The target is the SlyX protein from Pseudomonadota.

Target sequence: MSNIDELIQKQIDLETRMAFLEDTVDSLNTTVYRQNEQLTQLKQHNSQLKDQLKQVHEAIEAAPQDETPPHY

Starting binder: SRELARRLIERARARMRRIRRILARIARNIAQLAAQIADADDDDDDDDDDDDEAAAAIRINRPQIRLLQFIQSILASDAGIIERSIIRLRQQ

In silico complex, binder last:
Amino acid sequence: MSNIDELIQKQIDLETRMAFLEDTVDSLNTTVYRQNEQLTQLKQHNSQLKDQLKQVHEAIEAAPQDETPPHY
Amino acid sequence: SRELARRLIERARARMRRIRRILARIARNIAQLAAQIADADDDDDDDDDDDDEAAAAIRINRPQIRLLQFIQSILASDAGIIERSIIRLRQQ
Repeated sequence: MSNIDELIQKQIDLETRMAFLEDTVDSLNTTVYRQNEQLTQLKQHNSQLKDQLKQVHEAIEAAPQDETPPHY
Repeated sequence: SRELARRLIERARARMRRIRRILARIARNIAQLAAQIADADDDDDDDDDDDDEAAAAIRINRPQIRLLQFIQSILASDAGIIERSIIRLRQQ
């Protein structure tokens, strides 16, 4: 096998593997993009719920304490 | 011939540019996946549900990071092969 023929075969082998690996990276890139969008939406919703719970907790702490349950 | 060797060098250099582009995308994807794990771990610690979210992020993202690191290592090896091939082609 000539020196040139050996180098041609190496380039063909690399091209086949590179196409497959690039396809895999493209698929993961799409997945990462979707995960980032979902995380942003969930963090915003979670922050909103957390603020609502804090307001409810502060309202309970400020409530009058004049109620006395009956003793049994 | 020298013309064939010159054409093969040009093709090898194009493959090197493509590898560098793919490696840049891999680095960005790894950074984003790692950031998602860090965000899940650093969320408020007020209840046990946060531990489940951090565990889920690790379970999903770490295999993806490892796959990308594996691809990164293969492409680095391929870049070395291409560089050596260019040297040999210049000696034709």

All structures and binding outcomes here are computed predictions, and none has been measured.

The first mutant carries D78I. Binder D78, on helix 2, lies against target L14 and forms a salt bridge with target R17. The mutant is predicted to bind far worse than the starting design, which remains the incumbent. No reliable complex emerges, so I can only infer that isoleucine gives up the charge pair without supplying enough in return.

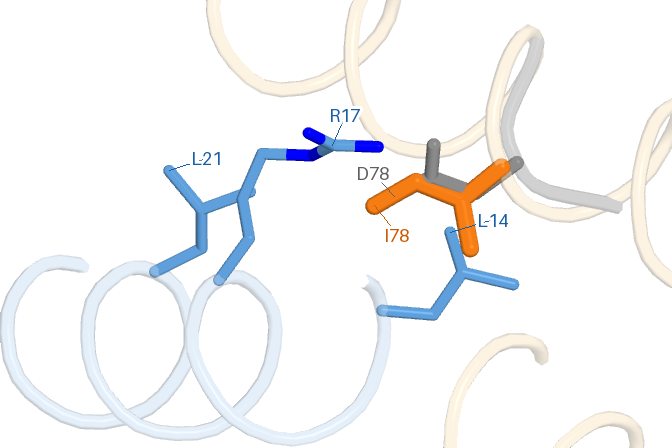
D78I is overlaid on the earlier design's pose, with the old side chain gray, the new one orange, and target L14, R17 and L21 blue. Each close-up shows one of several predicted models, with close polar atoms joined by dashes; the text follows the consensus of the predictions, so the two can differ.

Next come R15P, L67I and D78Y. On helix 1, binder R15 hydrogen-bonds to target Q11, pairs with E15 and rests on M18. On helix 2, L67 touches target L28, and D78 has its bridge to target R17. Predicted affinity falls. I67 keeps its contact and Y78 covers target L14, R17 and L21, but P15 hardly reaches its neighbors. A proline within a helix is the obvious suspect, though the three effects cannot be separated.

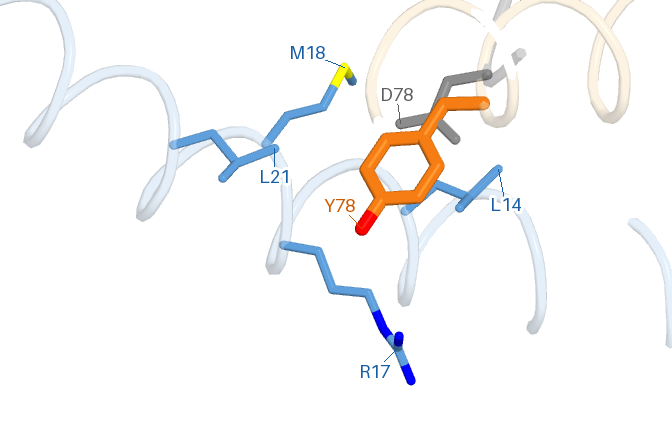
D78Y is shown with target L14, R17, M18 and L21.

D78W and I81Y replace the same bridging aspartate and an isoleucine that only grazes target K10 and L14. This mutant comes out level with the incumbent in the prediction. The binder shifts, with W78 spreading over target L14, R17, M18 and L21, and Y81 settling on target K10 and L14. Broad aromatic packing may make up for the missing salt bridge.

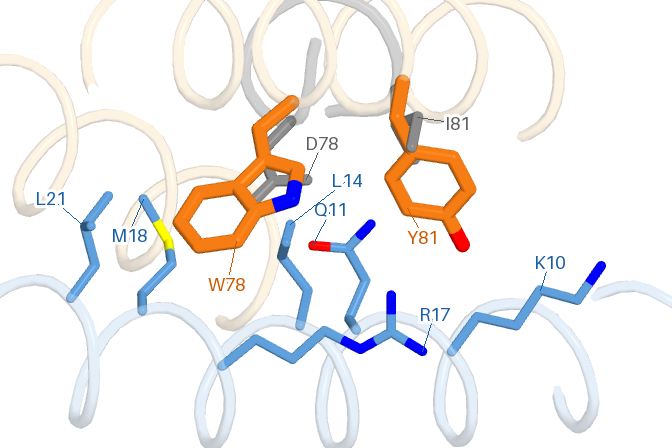
D78W and I81Y appear with target K10, Q11, L14, R17, M18 and L21.

Another mutant combines R15E, I19M and I81V. Beforehand, R15 engages target Q11, E15 and M18, I19 also touches M18, and I81 skims target K10 and L14. Predicted affinity is essentially unchanged. The new glutamate sits near the like-charged target E15, while M19 holds on to target M18 and V81 meets target L14. Either the arginine's polar contacts matter little, or packing elsewhere offsets their loss.

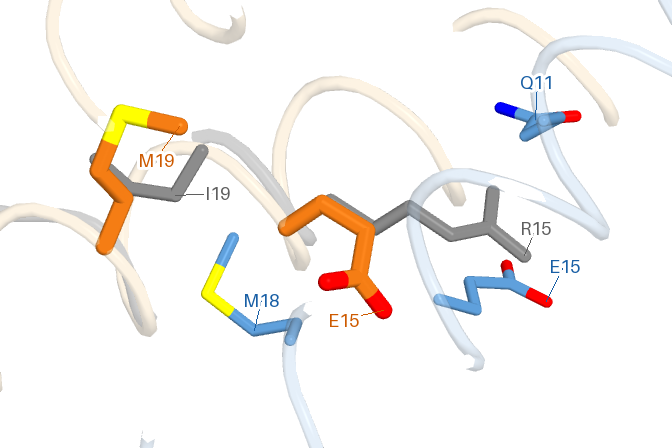
R15E and I19M are drawn beside target Q11, E15 and M18.

N61H changes a helix 2 asparagine that hydrogen-bonds to target Q35. The modelled interaction gets weaker. The histidine merely brushes target Q35, N36 and L39. Binder Q36 also loses its bond to target Q35, and binder I22 and Q32 slip off target V25 and V32. The ring probably cannot reproduce the amide's geometry and unsettles the packing.

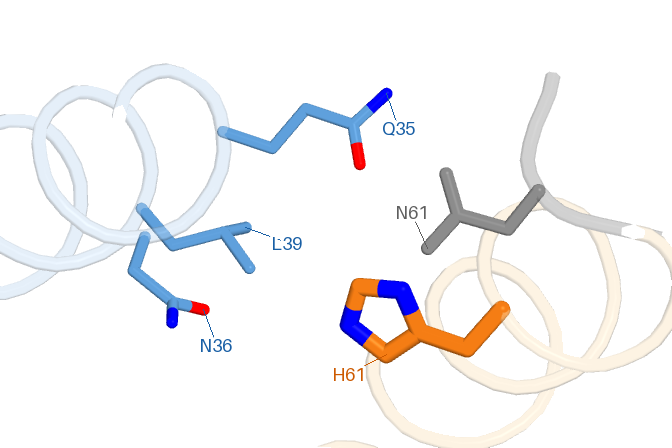
N61H is seen with target Q35, N36 and L39.

D78V and L89Q alter the partner of target R17 and a leucine, late in helix 2, that rests on target L7. The pair comes out far behind in the prediction, with no dependable binding arrangement to inspect. Valine is small, uncharged and a poor helix former, and glutamine makes a hydrophobic contact polar, so either could be responsible.

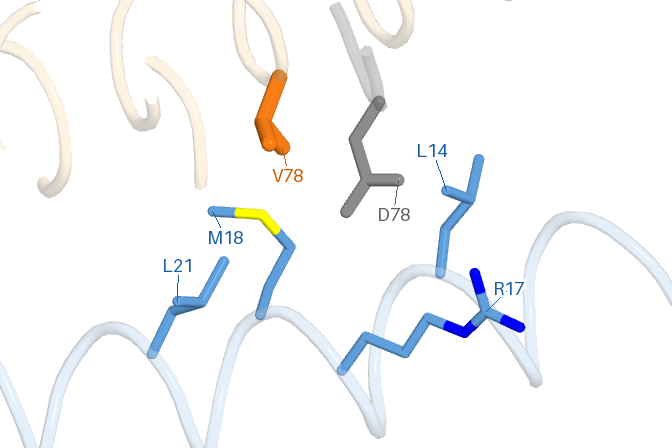
D78V is pictured among target L14, R17, M18 and L21.

N29L, N61H and Q92I arrive together. Binder N29, on helix 1, touches the target's own N29, while N61 bonds to target Q35 and the terminal Q92 lies on target I4. This mutant is predicted to bind better and becomes the incumbent, with all three edits carried forward. L29 reaches target V32 as well as N29, I92 stays on target I4, and H61 makes little contact. Since N61H alone is unfavorable, the gain probably comes from L29, I92 or both, each setting an aliphatic side chain against an aliphatic partner.

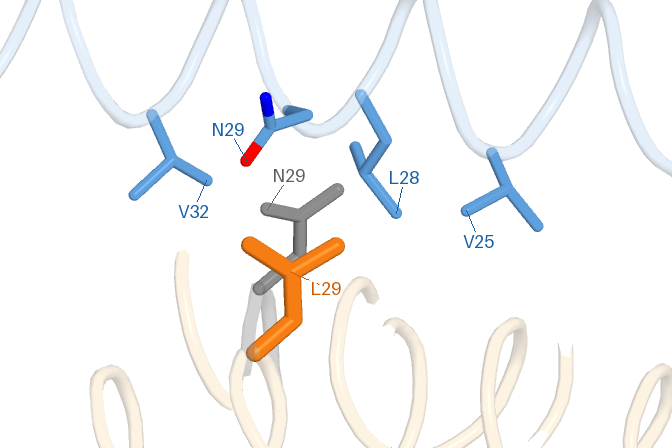
Binder N29L is shown with target V25, L28, N29 and V32.

L4I and I71L each exchange a side chain for its isomer. Binder L4 touches target I4, and I71, midway along helix 2, sits against target L21, T24 and V25. Against the new incumbent, predicted affinity falls. Both replacements make only glancing contact, which suggests that shape matters beyond hydrophobicity at one or both sites.

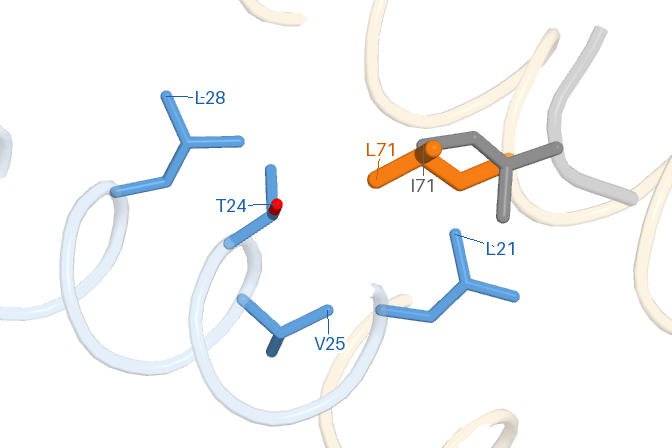
I71L appears beside target L21, T24, V25 and L28.

R25T replaces a helix 1 arginine that forms a salt bridge with target D26. The modelled interaction gets stronger, and T25 joins the incumbent. The threonine fits against target V25, binder I22 regains that same valine, and binder D39 pairs with target K43. I suspect the shorter side chain lets the helix seat better, which outweighs an exposed charge pair.

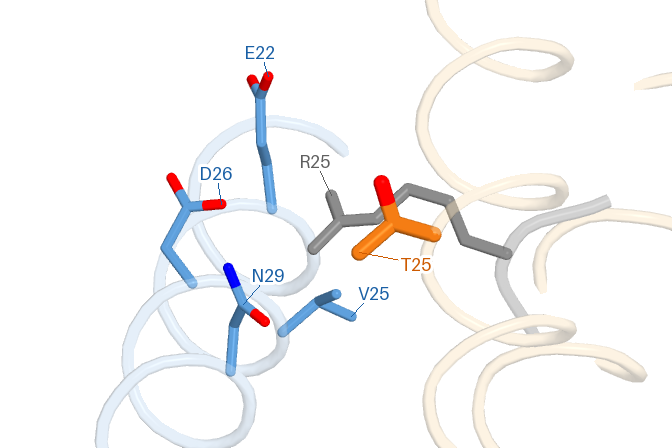
R25T is drawn with target E22, V25, D26 and N29.

R15K and R88K both keep a positive charge. R15 contacts target Q11, E15 and M18, and R88 pairs with target E6 while lying on L7, close to K10. The prediction shows no real change in binding. K15 retains the hydrogen bond and packing, and K88 still touches target L7, but neither forms a salt bridge. Those two bridges therefore look dispensable.

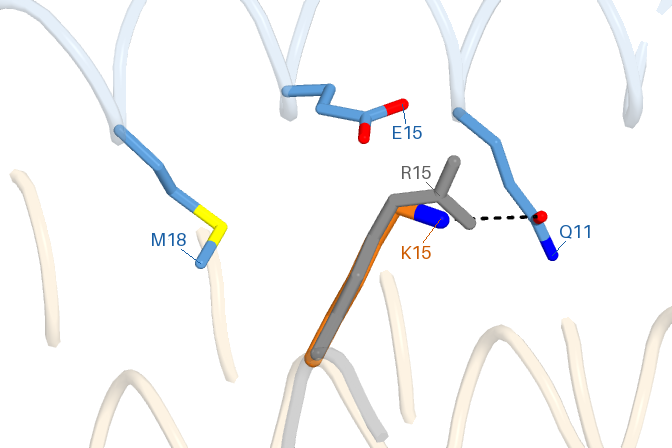
R15K is seen alongside target Q11, E15 and M18.

R18Y, L29F and H61Y install phenyl or phenol rings. Binder R18, on helix 1, bridges target E15 and E22 over M18, L29 touches target N29 and V32, and H61 now rests on target Q35. Predicted affinity falls sharply, and the binder cannot be placed with any certainty. Lost charge pairing and crowding by the rings are both plausible causes.

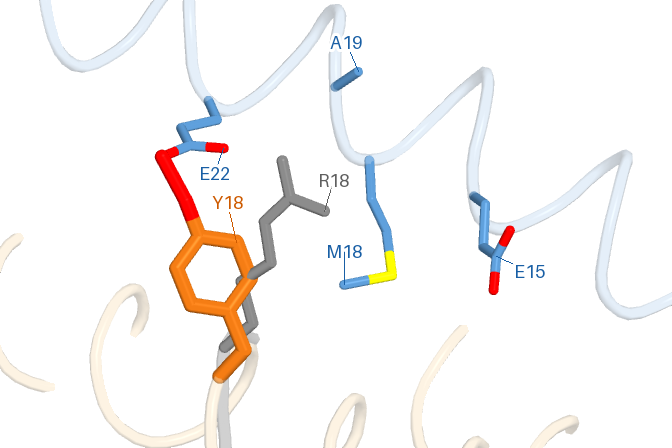
R18Y is shown with target E15, M18, A19 and E22.

In the next mutant, R18Y removes the same two bridges and is accompanied by L8F, at a helix 1 leucine that touches target I8. The modelled interaction is much weaker. F8 spreads over target L7, I8 and Q11, and Y18 lies on target M18 and hydrogen-bonds to E22, while binder R15 lets go of target Q11. Both mutants containing R18Y fare badly, hinting that this acidic patch prefers a positive partner, although neither isolates the edit.

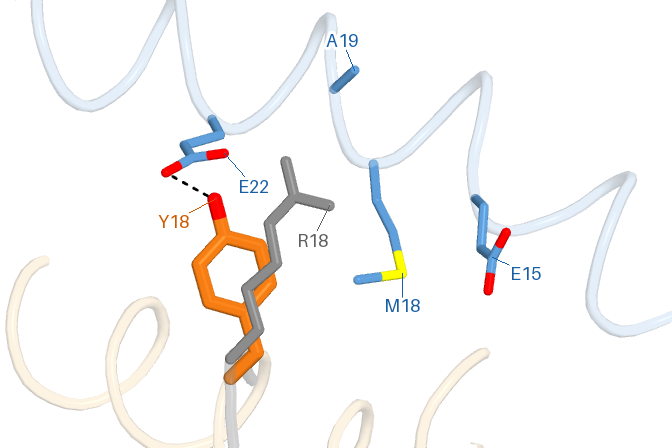
Target E15, M18, A19 and E22 surround R18Y in this mutant.

D51L changes a helix 2 aspartate that has no consistent contact with the target. Predicted binding stays about where it was, and the edit is not kept. The leucine finds no lasting partner either, as one would expect away from the interface.

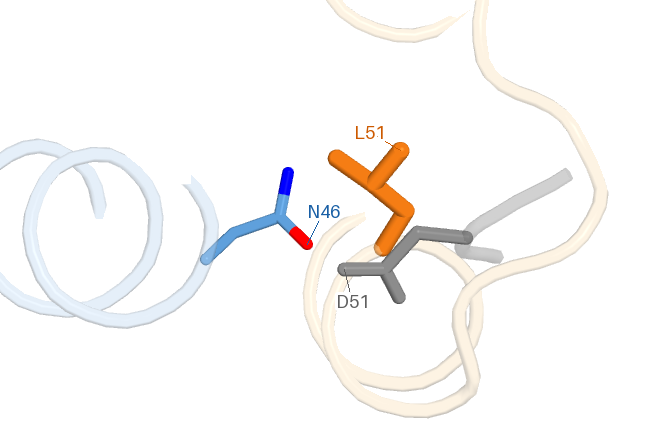
D51L is pictured with target N46.

Q36L, I58V and I71F span both helices. Binder Q36 hydrogen-bonds to target N36 and touches L39, I58 also meets target L39, and I71 lies on target L21, T24 and V25. The mutant comes out behind in the prediction. L36 scarcely reaches the target and V58 loses steady contact. F71 keeps the isoleucine's partners, but binder I22 and L67 come off target V25 and L28. Thinner packing around target L39 could be the cause, as could a ring that props the helices apart.

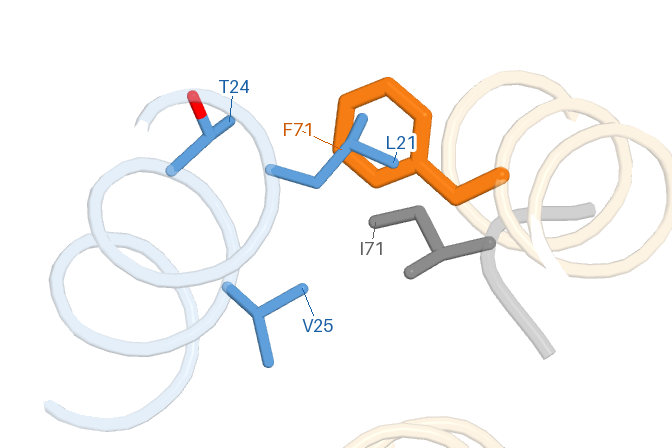
I71F appears against target L21, T24 and V25.

D78I is now made in the current incumbent, where the aspartate still touches target L14 and pairs with R17. It is predicted to bind worse. This time there is a complex to examine, and I78 contacts target L14, R17 and M18. That modest hydrophobic patch apparently does not repay the lost salt bridge.

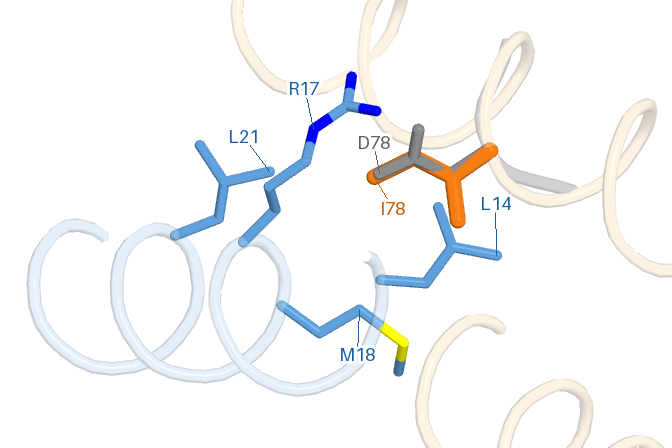
D78I is drawn among target L14, R17, M18 and L21.

R88E reverses the charge of the arginine that pairs with target E6 and rests on L7, near K10. Predicted affinity holds about steady, and the incumbent stays. E88 keeps the contact with target L7. With target charges of both signs nearby, this position seems indifferent to which one it carries.

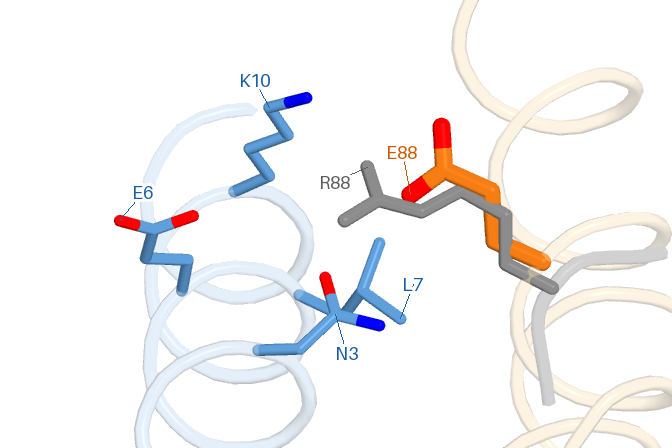
R88E is seen with target N3, E6, L7 and K10.

Q32I and Q36M replace glutamines a turn apart on helix 1. Binder Q32 only brushes target V32, and Q36 bonds to target N36 and touches L39. Predicted affinity rises, and both edits enter the incumbent. I32 nestles against target V32, Y33 and N36, M36 lies along target Q35, N36 and L39, and binder L29 now reaches target Y33. Together they seem to build a continuous hydrophobic ridge worth more than the lost hydrogen bond. Flexible methionine may reach where leucine did not, but neither edit is tested alone.

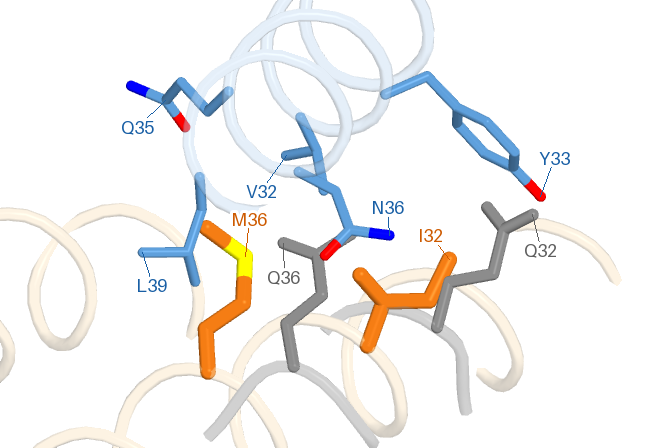
Q36M and Q32I are shown with target V32, Y33, Q35, N36 and L39.

That mutant is the best design overall. It carries R25T, N29L, Q32I, Q36M, N61H and Q92I, and is predicted to bind far better than the start, with a confidently modelled interface.

Final binder: SRELARRLIERARARMRRIRRILATIARLIAILAAMIADADDDDDDDDDDDDEAAAAIRIHRPQIRLLQFIQSILASDAGIIERSIIRLRQI

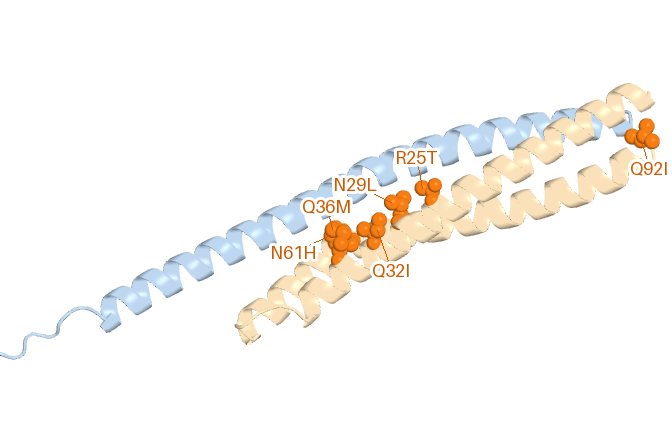
The whole final complex has the target in pale blue and the binder in pale orange, with orange spheres for side chains that differ from the start.

The predictions favor a binder whose two helices follow the long hydrophobic stripe on the helical target. At one end, binder L4, L8, L89 and I92 cover target I4, L7 and I8. In the middle, binder I19, I22, I26, L67, L68, I71, I74 and L75 enclose target M18, L21, V25 and L28. Further along, the preference is for a small side chain such as threonine at binder position 25, and for nonaromatic hydrophobic ones at 29, 32 and 36, facing target V32, Y33 and L39. The evidence for those three comes from combined edits.

Charge appears to matter selectively. The predictions favor keeping binder D78 opposite target R17, where only tryptophan, accompanied by I81Y, breaks even, and probably binder R18 opposite target E22. Binder positions 15 and 88 tolerate either sign. H61 is likely a passenger, since asparagine does better in the one direct comparison. The changes to avoid are beta-branched residues at binder position 78 and, less certainly because they come in combinations, proline at 15, tyrosine at 18, a polar residue at 89 and any reshaping of I71.